# Mutating a minibinder against an RNA polymerase sigma factor

The target was an RNA polymerase sigma factor.

Target sequence: MRARVRAGDREAFAELYDTHARAVYHHALRLTGDWSTAEEVMSETFLAAWRVRERLEPDGGSLTPWLYGIATHKAHNANRGLRRRLAFLDRRPSPPPVADFAEETAGRIDDARKLAAIHGALGQLRRQEREVLALCVWSGLDYRQTAQALGIPVGTVRSRLSRARAKLARRLQPVRPAAEKTEPRPRRGEVKSEAAFAALSLREEPR

Starting binder: DDDAALRRFEELLAFLRRVIRDVKAKIRRRRSRDDDDDDDDEIFFLEEYLMWLEDLYPIVRWLRRSLRQ

A model of the two together, with the target as the first chain:
């Protein structure tokens, strides 16, 4: 496969697209938070892959780190145009359903609080931390593959994941009961449900 | 301490499994109904919400795994 792709075999490229397009789209969606932007990033990823195909190493494992590296770069460029909307955590959630899911019980209020806590913790990650999280945890790349995809040392992947883990663990651990009364949920559109507002909070800019 | 944090992450994982199951069940019920208009829009929104929930589960699982090491 690598040699055929590198040589510009159009059938091999069609197979590459058919095999990877959905995964590349989902990766782009996780980084951009917008369906239209994610579709554009996916298309641009394969166009860029075609243009730089001769730089592809003739020997190697999966083509996935190569494609994800291009997609991550394209997603980053697309996000700069959107004022740093950096992750699927910032993506616009779907309009809440007719609320069958969230309105029926008092237990749904507690569900929304737990979702908001997880969302609030994810919102504290920097872009570079989100990128390694998306590649390692969501996309299942190992540290070497992630380093290759991002063009960074393996030690840098490890340190970014360590910082992401520390931030998430600190926020999600039972540390202090309501000590600061800071609301972790978004302020806009809180009329729906807390679960929907937790999803809407994915649009808030990271700090 | 690590025991309290581990218990918290296990609680969150159990919570996410329950919510994901409930959303999947609701999608199945909506698809089995023969009402074309509103169910299609609602199924779309529920599937988007499900995708977001399913992305949260591996994050919390990864945090729990890190404490065991």
């Amino acid at each position: 496969m690598r040699a055929r792709v590198r040589a510009g075999d159009r059938e091999a490229f069609a197979e590459l697209y058919d095999t990877h397009a959905r995964a590349v789209y989902h990766h782009a969606l996780r980084l951009t938070g917008d369906w239209s932007t994610a579709e554009e990033v996916m298309s641009e990823t394969f166009l860029a892959a075609w243009r730089v195909r001769e730089r592809l190493e003739p020997d190697g494992g999966s083509l996935t780190p190569w494609l994800y590296g291009i997609a991550t770069h394209k997603a980053h460029n697309a996000n700069r145009g959107l004022r740093r909307r950096l992750a699927f955590l910032d993506r616009r959630p779907s309009p809440p359903p007719v609320a069958d899911f969230a309105e029926e019980t008092a237990g749904r209020i507690d569900d929304a609080r737990k979702l908001a806590a997880i969302h609030g913790a994810l919102g504290q990650l920097r872009r570079q931390e989100r990128e390694v999280l998306a590649l390692c945890v969501w996309s299942g790349l190992d540290y070497r593959q992630t380093a290759q995809a991002l063009g960074i040392p393996v030690g840098t992947v490890r340190s970014r994941l360590s910082r992401a883990r520390a931030k998430l663990a600190r926020r999600l651990q039972p540390v202090r009961p309501a000590a600061e009364k800071t609301e972790p949920r978004p302020r806009r559109g809180e009329v729906k449900s807390e679960a929907a507002f937790a999803a809407l909070s994915l649009r808030e800019e990271p700090r | 301490d690590d025991d309290a944090a581990l218990r918290r992450f296990e609680e969150l994982l159990a919570f996410l499994r329950r919510v994901i199951r409930d959303v999947k069940a609701k999608i199945r019920r909506r698809r089995s109904r023969d009402d074309d208009d509103d169910d299609d829009d609602e199924i779309f929104f529920l599937e988007e919400y499900l995708m977001w929930l399913e992305d949260l589960y591996p994050i919390v699982r990864w945090l729990r795994r890190s404490l065991r090491q």

All structures and binding changes here are computational predictions, not laboratory observations.

## Mutant 1: F9->E/E48->D/L53->A

Binder F9 lay against target A169 and L172, E48 hydrogen-bonded to target W35, and L53 touched target L115. The modelled interface deteriorated. The binder moved, D48 lost the hydrogen bond, A53 lost contact and E9 kept only L172. Reduced hydrophobic packing probably contributed.

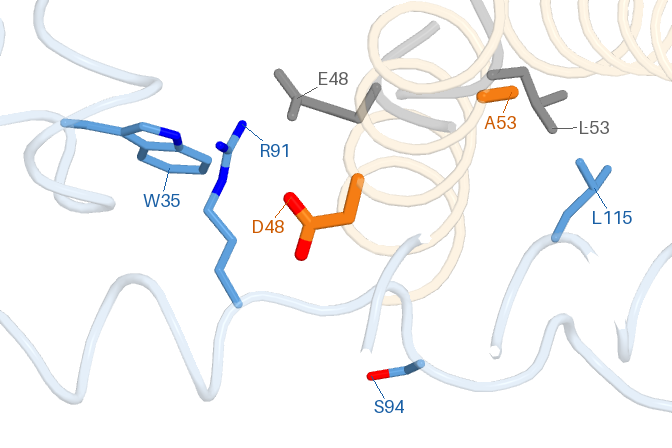
E48->D and L53->A near target W35 and L115, with old side chains gray, new ones orange and target residues blue. Dashes in these pictures mark polar contacts in a single prediction; the text counts only contacts that most of the models share.

## Mutant 2: F15->Y/E42->M/D55->T

Binder F15 rested on target D111, K114 and L115, and E42 grazed target P97 and V98. D55 formed a salt bridge with target R30 and a backbone hydrogen bond to target W138. This mutant's modelled interface deteriorated. Y15 bonded to the target's T105 backbone and M42 met V98, but T55 lacked the salt bridge, a plausible cost.

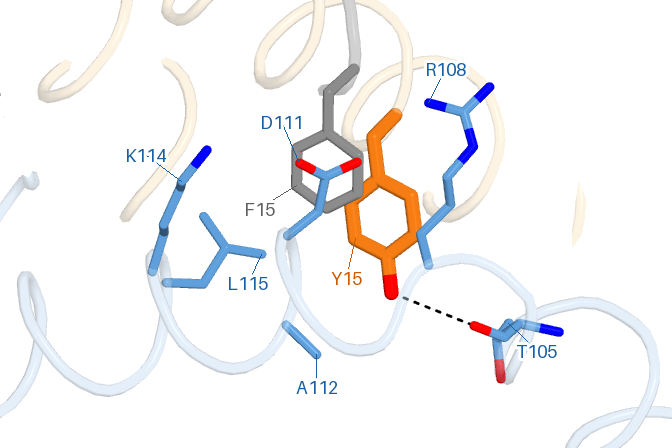
F15->Y among target T105, R108, D111 and L115.

## Mutant 3: E48->H/Y49->L/D55->A

Binder E48 bonded to target W35, Y49 touched target F101, and D55 paired with target R30. With these replaced, the modelled interface deteriorated. H48 and L49 kept their predecessors' partners, so suspicion fell on A55, which had no charge to offer the arginine.

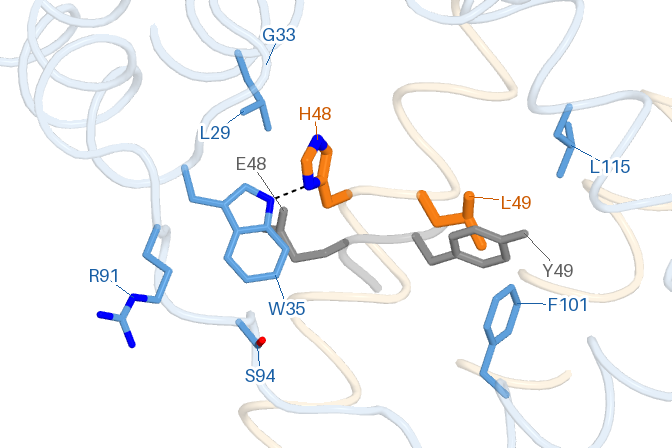
E48->H and Y49->L with target W35 and F101.

## Mutant 4: R8->Y/R30->E/L63->F

Binder R8 hydrogen-bonded to the backbone of target L172, binder R30 paired with target D100, and L63 nestled against target R165 and L168. The modelled interface deteriorated sharply. The binder could not be placed reliably, leaving no contacts to explain why.

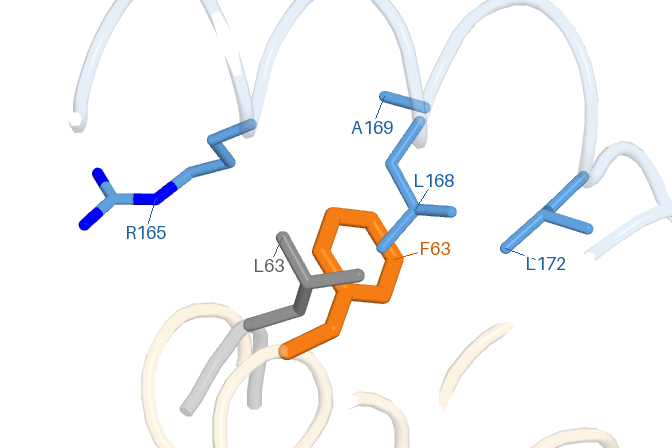
L63->F beside target R165, L168, A169 and L172.

## Mutant 5: W52->P/L56->M

Binder W52 spanned target F88, L115, H119 and L202, while L56 touched target I118. The result was a deterioration of the modelled interface. M56 additionally reached target L122, but P52 held nothing. Proline was the likelier problem, since it removed a broad ring and tends to disrupt helices.

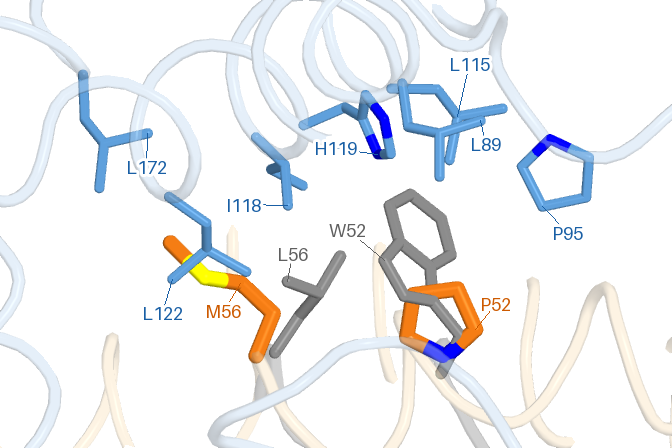
W52->P and L56->M near target L115, I118, H119 and L122.

## Mutant 6: D22->E/K26->R/R30->Y

Binder D22 and R30 formed salt bridges with target R108 and D100, respectively, and K26 leaned on target F101. The modelled interface was essentially unchanged. E22 and Y30 lost those bridges, while R26 took over D100. These charge pairs seemed replaceable.

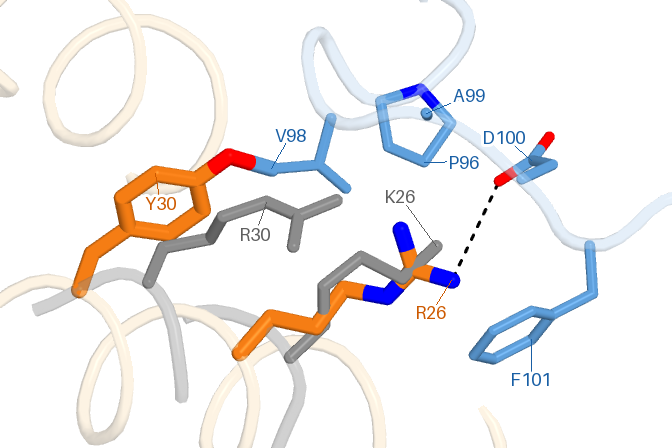
K26->R and R30->Y near target V98, D100 and F101.

## Mutant 7: A5->V/D55->E/L56->F

Binder A5 touched target Q173, D55 paired with target R30, and L56 met target I118. Here the modelled interface deteriorated. V5 and E55 preserved those interactions, and F56 added target L115, H119 and L122. The contacts gave no clear explanation, though larger side chains may have fitted less comfortably.

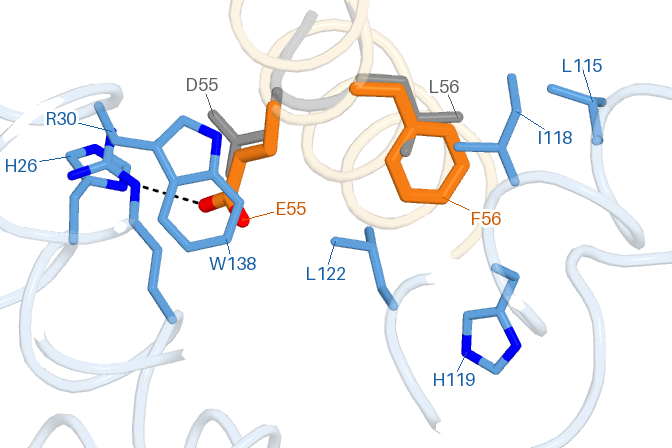
D55->E and L56->F with target R30, I118, L122 and W138.

## Mutant 8: A5->G/L63->A

Binder A5 sat against target Q173, and L63 against target R165 and L168. Shrinking both left the modelled interface about the same. G5 made only glancing contact and A63 retained L168. Binder V60 and W62 gained hydrophobic contacts, perhaps compensating.

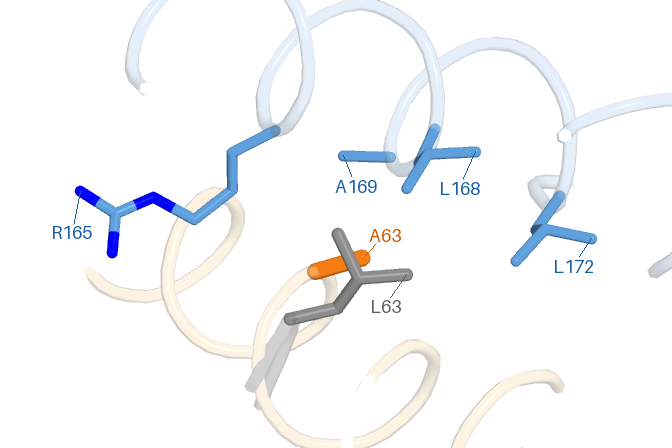
L63->A beside target R165 and L168.

## Mutant 9: R30->T/Y49->F/W52->A

Binder R30 paired with target D100, Y49 touched target F101, and W52 covered a patch including target L115 and H119. The modelled interface deteriorated. T30 lost contact, and the repositioned binder put F49 and A52 near target L89. Together with mutant 5, this suggested that the tryptophan was an anchor.

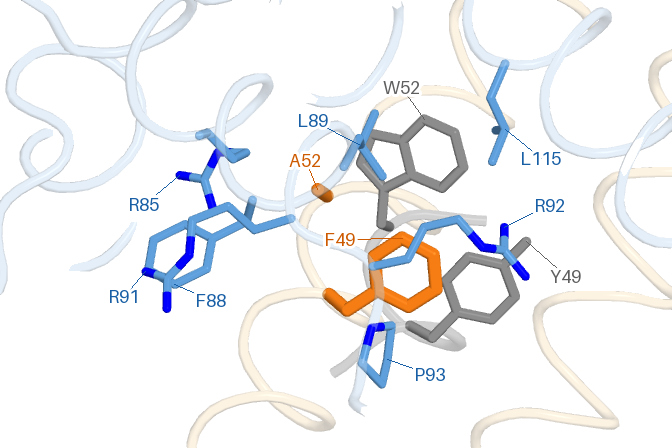
W52->A and Y49->F near target R85, L89 and P93.

## Mutant 10: L12->P/L46->Y

Binder L12 lay along target K114, whereas L46 had no lasting partner. A deterioration of the modelled interface followed. Y46 remained unengaged, P12 met target D111, and binder A5 and R8 lost their hold on target L172 to P174. Proline may have distorted the first helix.

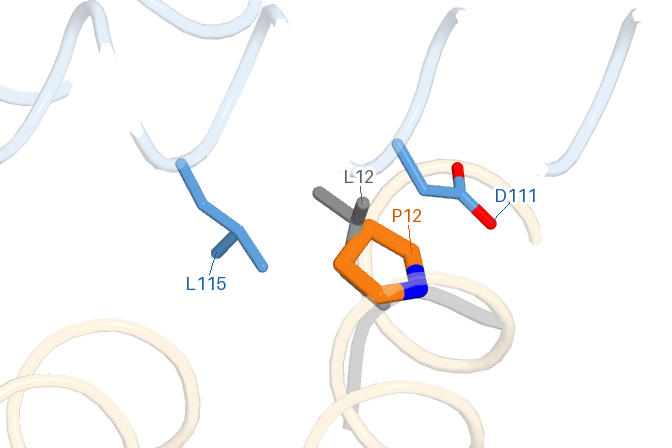
L12->P near target D111 and L115, with the old binder overlaid on the new pose.

## Mutant 11: R30->K/E48->D/Y49->L

Binder R30, E48 and Y49 engaged target D100, W35 and F101, respectively. These mutations made the modelled interface deteriorate. K30 and L49 made no stable contacts. D48 touched W35 without a hydrogen bond, possibly because aspartate was too short, as in mutant 1.

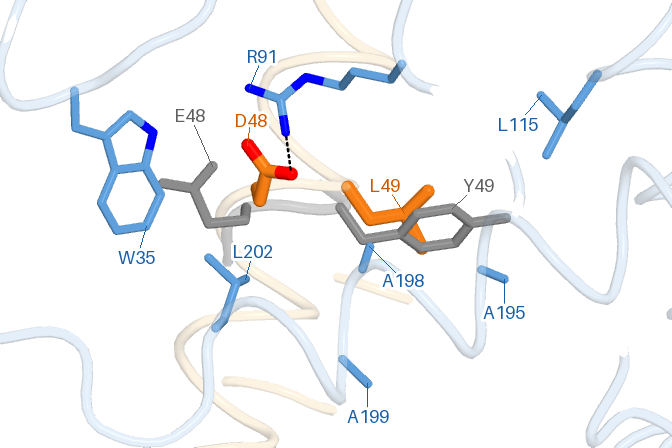
E48->D and Y49->L with target W35, R91 and L115.

## Mutant 12: A4->V/F44->Y

Binder A4 brushed target P174, and F44 rested on target W35. The modelled interface held roughly steady. V4 settled against P174 while Y44 left W35, so either the changes offset each other or neither mattered much.

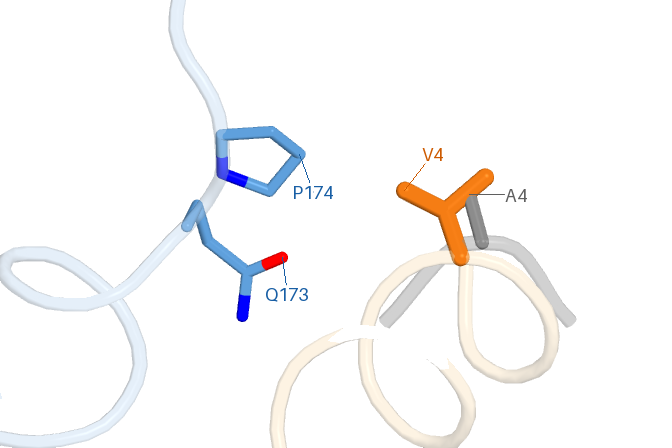
A4->V beside target Q173 and P174.

## Mutant 13: F15->E/Y49->Q

Binder F15 covered target D111, K114 and L115, and Y49 met target F101. In this mutant the modelled interface deteriorated. Q49 kept F101, but E15 put a negative charge next to D111. Repulsion could explain why the binder moved.

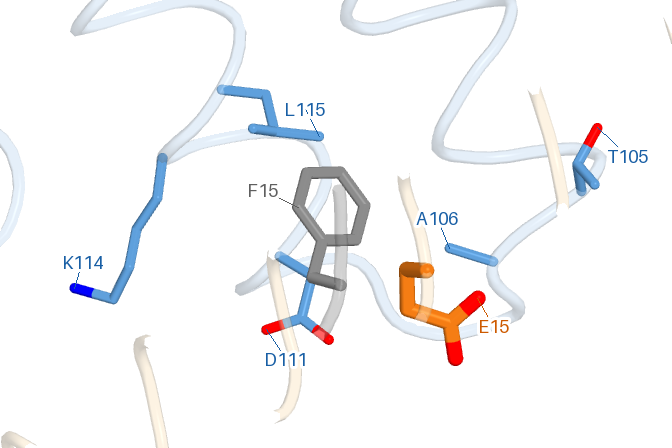
F15->E near target D111, K114 and L115.

## Mutant 14: F45->E/Y49->F/L56->M

Binder F45 skimmed target P96, Y49 touched target F101, and L56 touched target I118. The modelled interface improved, and this mutant replaced the starting binder as the working design. In an altered pose, F49 met target L115, M56 reached both I118 and target L122, and E45 had no regular partner. Better hydrophobic packing was a plausible reason. F49 and M56 had each appeared in a poorer mutant, but alongside the loss of W52.

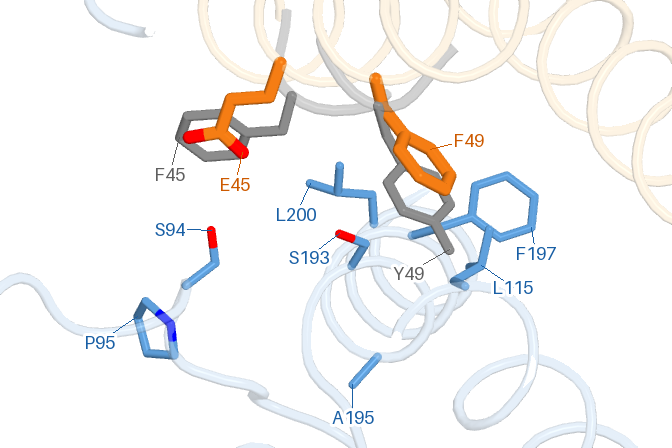
Y49->F and F45->E with target S94, P95 and L115.

## Mutant 15: E48->H/P58->Q

In the working design, binder E48 only grazed target Y25 and L29, and P58 just reached target V137 and W138. The modelled interface improved, so both mutations were kept. H48 hydrogen-bonded to Y25 and lay against target W35, while Q58 rested on W138. Histidine's polar ring may have suited this aromatic patch, and removing proline may have steadied the helix. Unlike in mutant 3, H48 had binder D55 alongside it.

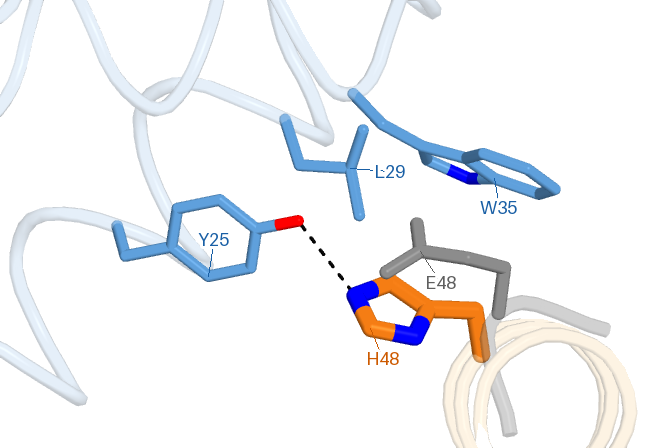
E48->H among target Y25, L29 and W35.

## Mutant 16: L16->K/F49->Y/L63->G

Binder L16 touched target I118, F49 met target F101 and L115, and L63 lay against target R165, L168 and A169. The modelled interface deteriorated substantially. The binder shifted, K16 and G63 lost contact, and Y49 merely brushed target P96. Charge beside a hydrophobic patch and glycine in a helix were both plausible causes.

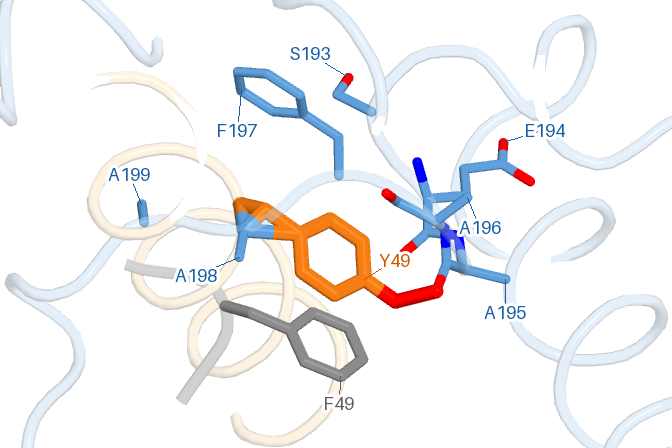
F49->Y near target S193 to A199.

## Mutant 17: F15->A/V19->T/E42->R

Binder F15 covered target D111, K114 and L115, V19 had no consistent partner, and E42 sat near the similarly charged target E104. The modelled interface improved, and all three mutations were kept. R42 formed salt bridges with target E103 and E104, turning likely repulsion into attraction. As the binder resettled, A15 retained D111 and K114, and T19 picked up L115. The charge reversal was an appealing explanation, but was never tested alone.

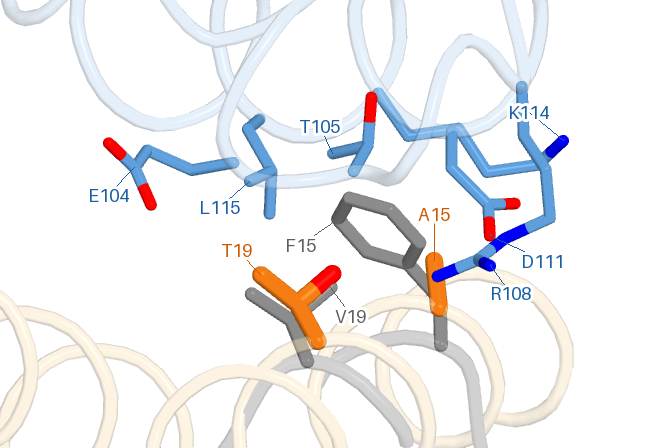
F15->A and V19->T near target R108, D111, K114 and L115.

## The final design

The best design combined mutants 14, 15 and 17. Its modelled interface was confidently predicted and greatly improved over the start.

Final binder: DDDAALRRFEELLAALRRTIRDVKAKIRRRRSRDDDDDDDDRIFELEHFLMWLEDMYQIVRWLRRSLRQ

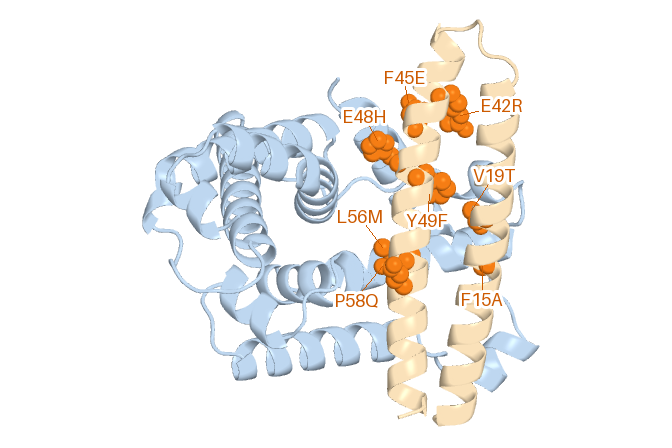
The final complex, with the target pale blue, the binder pale orange and side chains that differ from the start as orange spheres.

## What this target wants

The predictions favored a hydrophobic core spread over both binder helices. Binder L12, L16, L53 and M56 covered target L115, I118 and L122, with aromatic F49 and W52 against target F101. Binder I59 and W62 met target L133 and V137, although neither was varied. Near target L168, binder position 63 tolerated leucine or alanine.

Around that core, the predictions favored matched polar groups: aspartate at binder 55 for target R30, histidine at 48 for target Y25 and W35, and arginine at 42 for target E103 and E104. Small side chains at binder 15 and 19 and glutamine at 58 also featured in improved designs.

The predictions argued against proline at binder 12 or 52, stripping away W52, replacing D55, an acid at 15, aspartate at 48, lysine at 16, and glycine or phenylalanine at 63. Because every mutant combined several changes, each single-position preference remains an inference.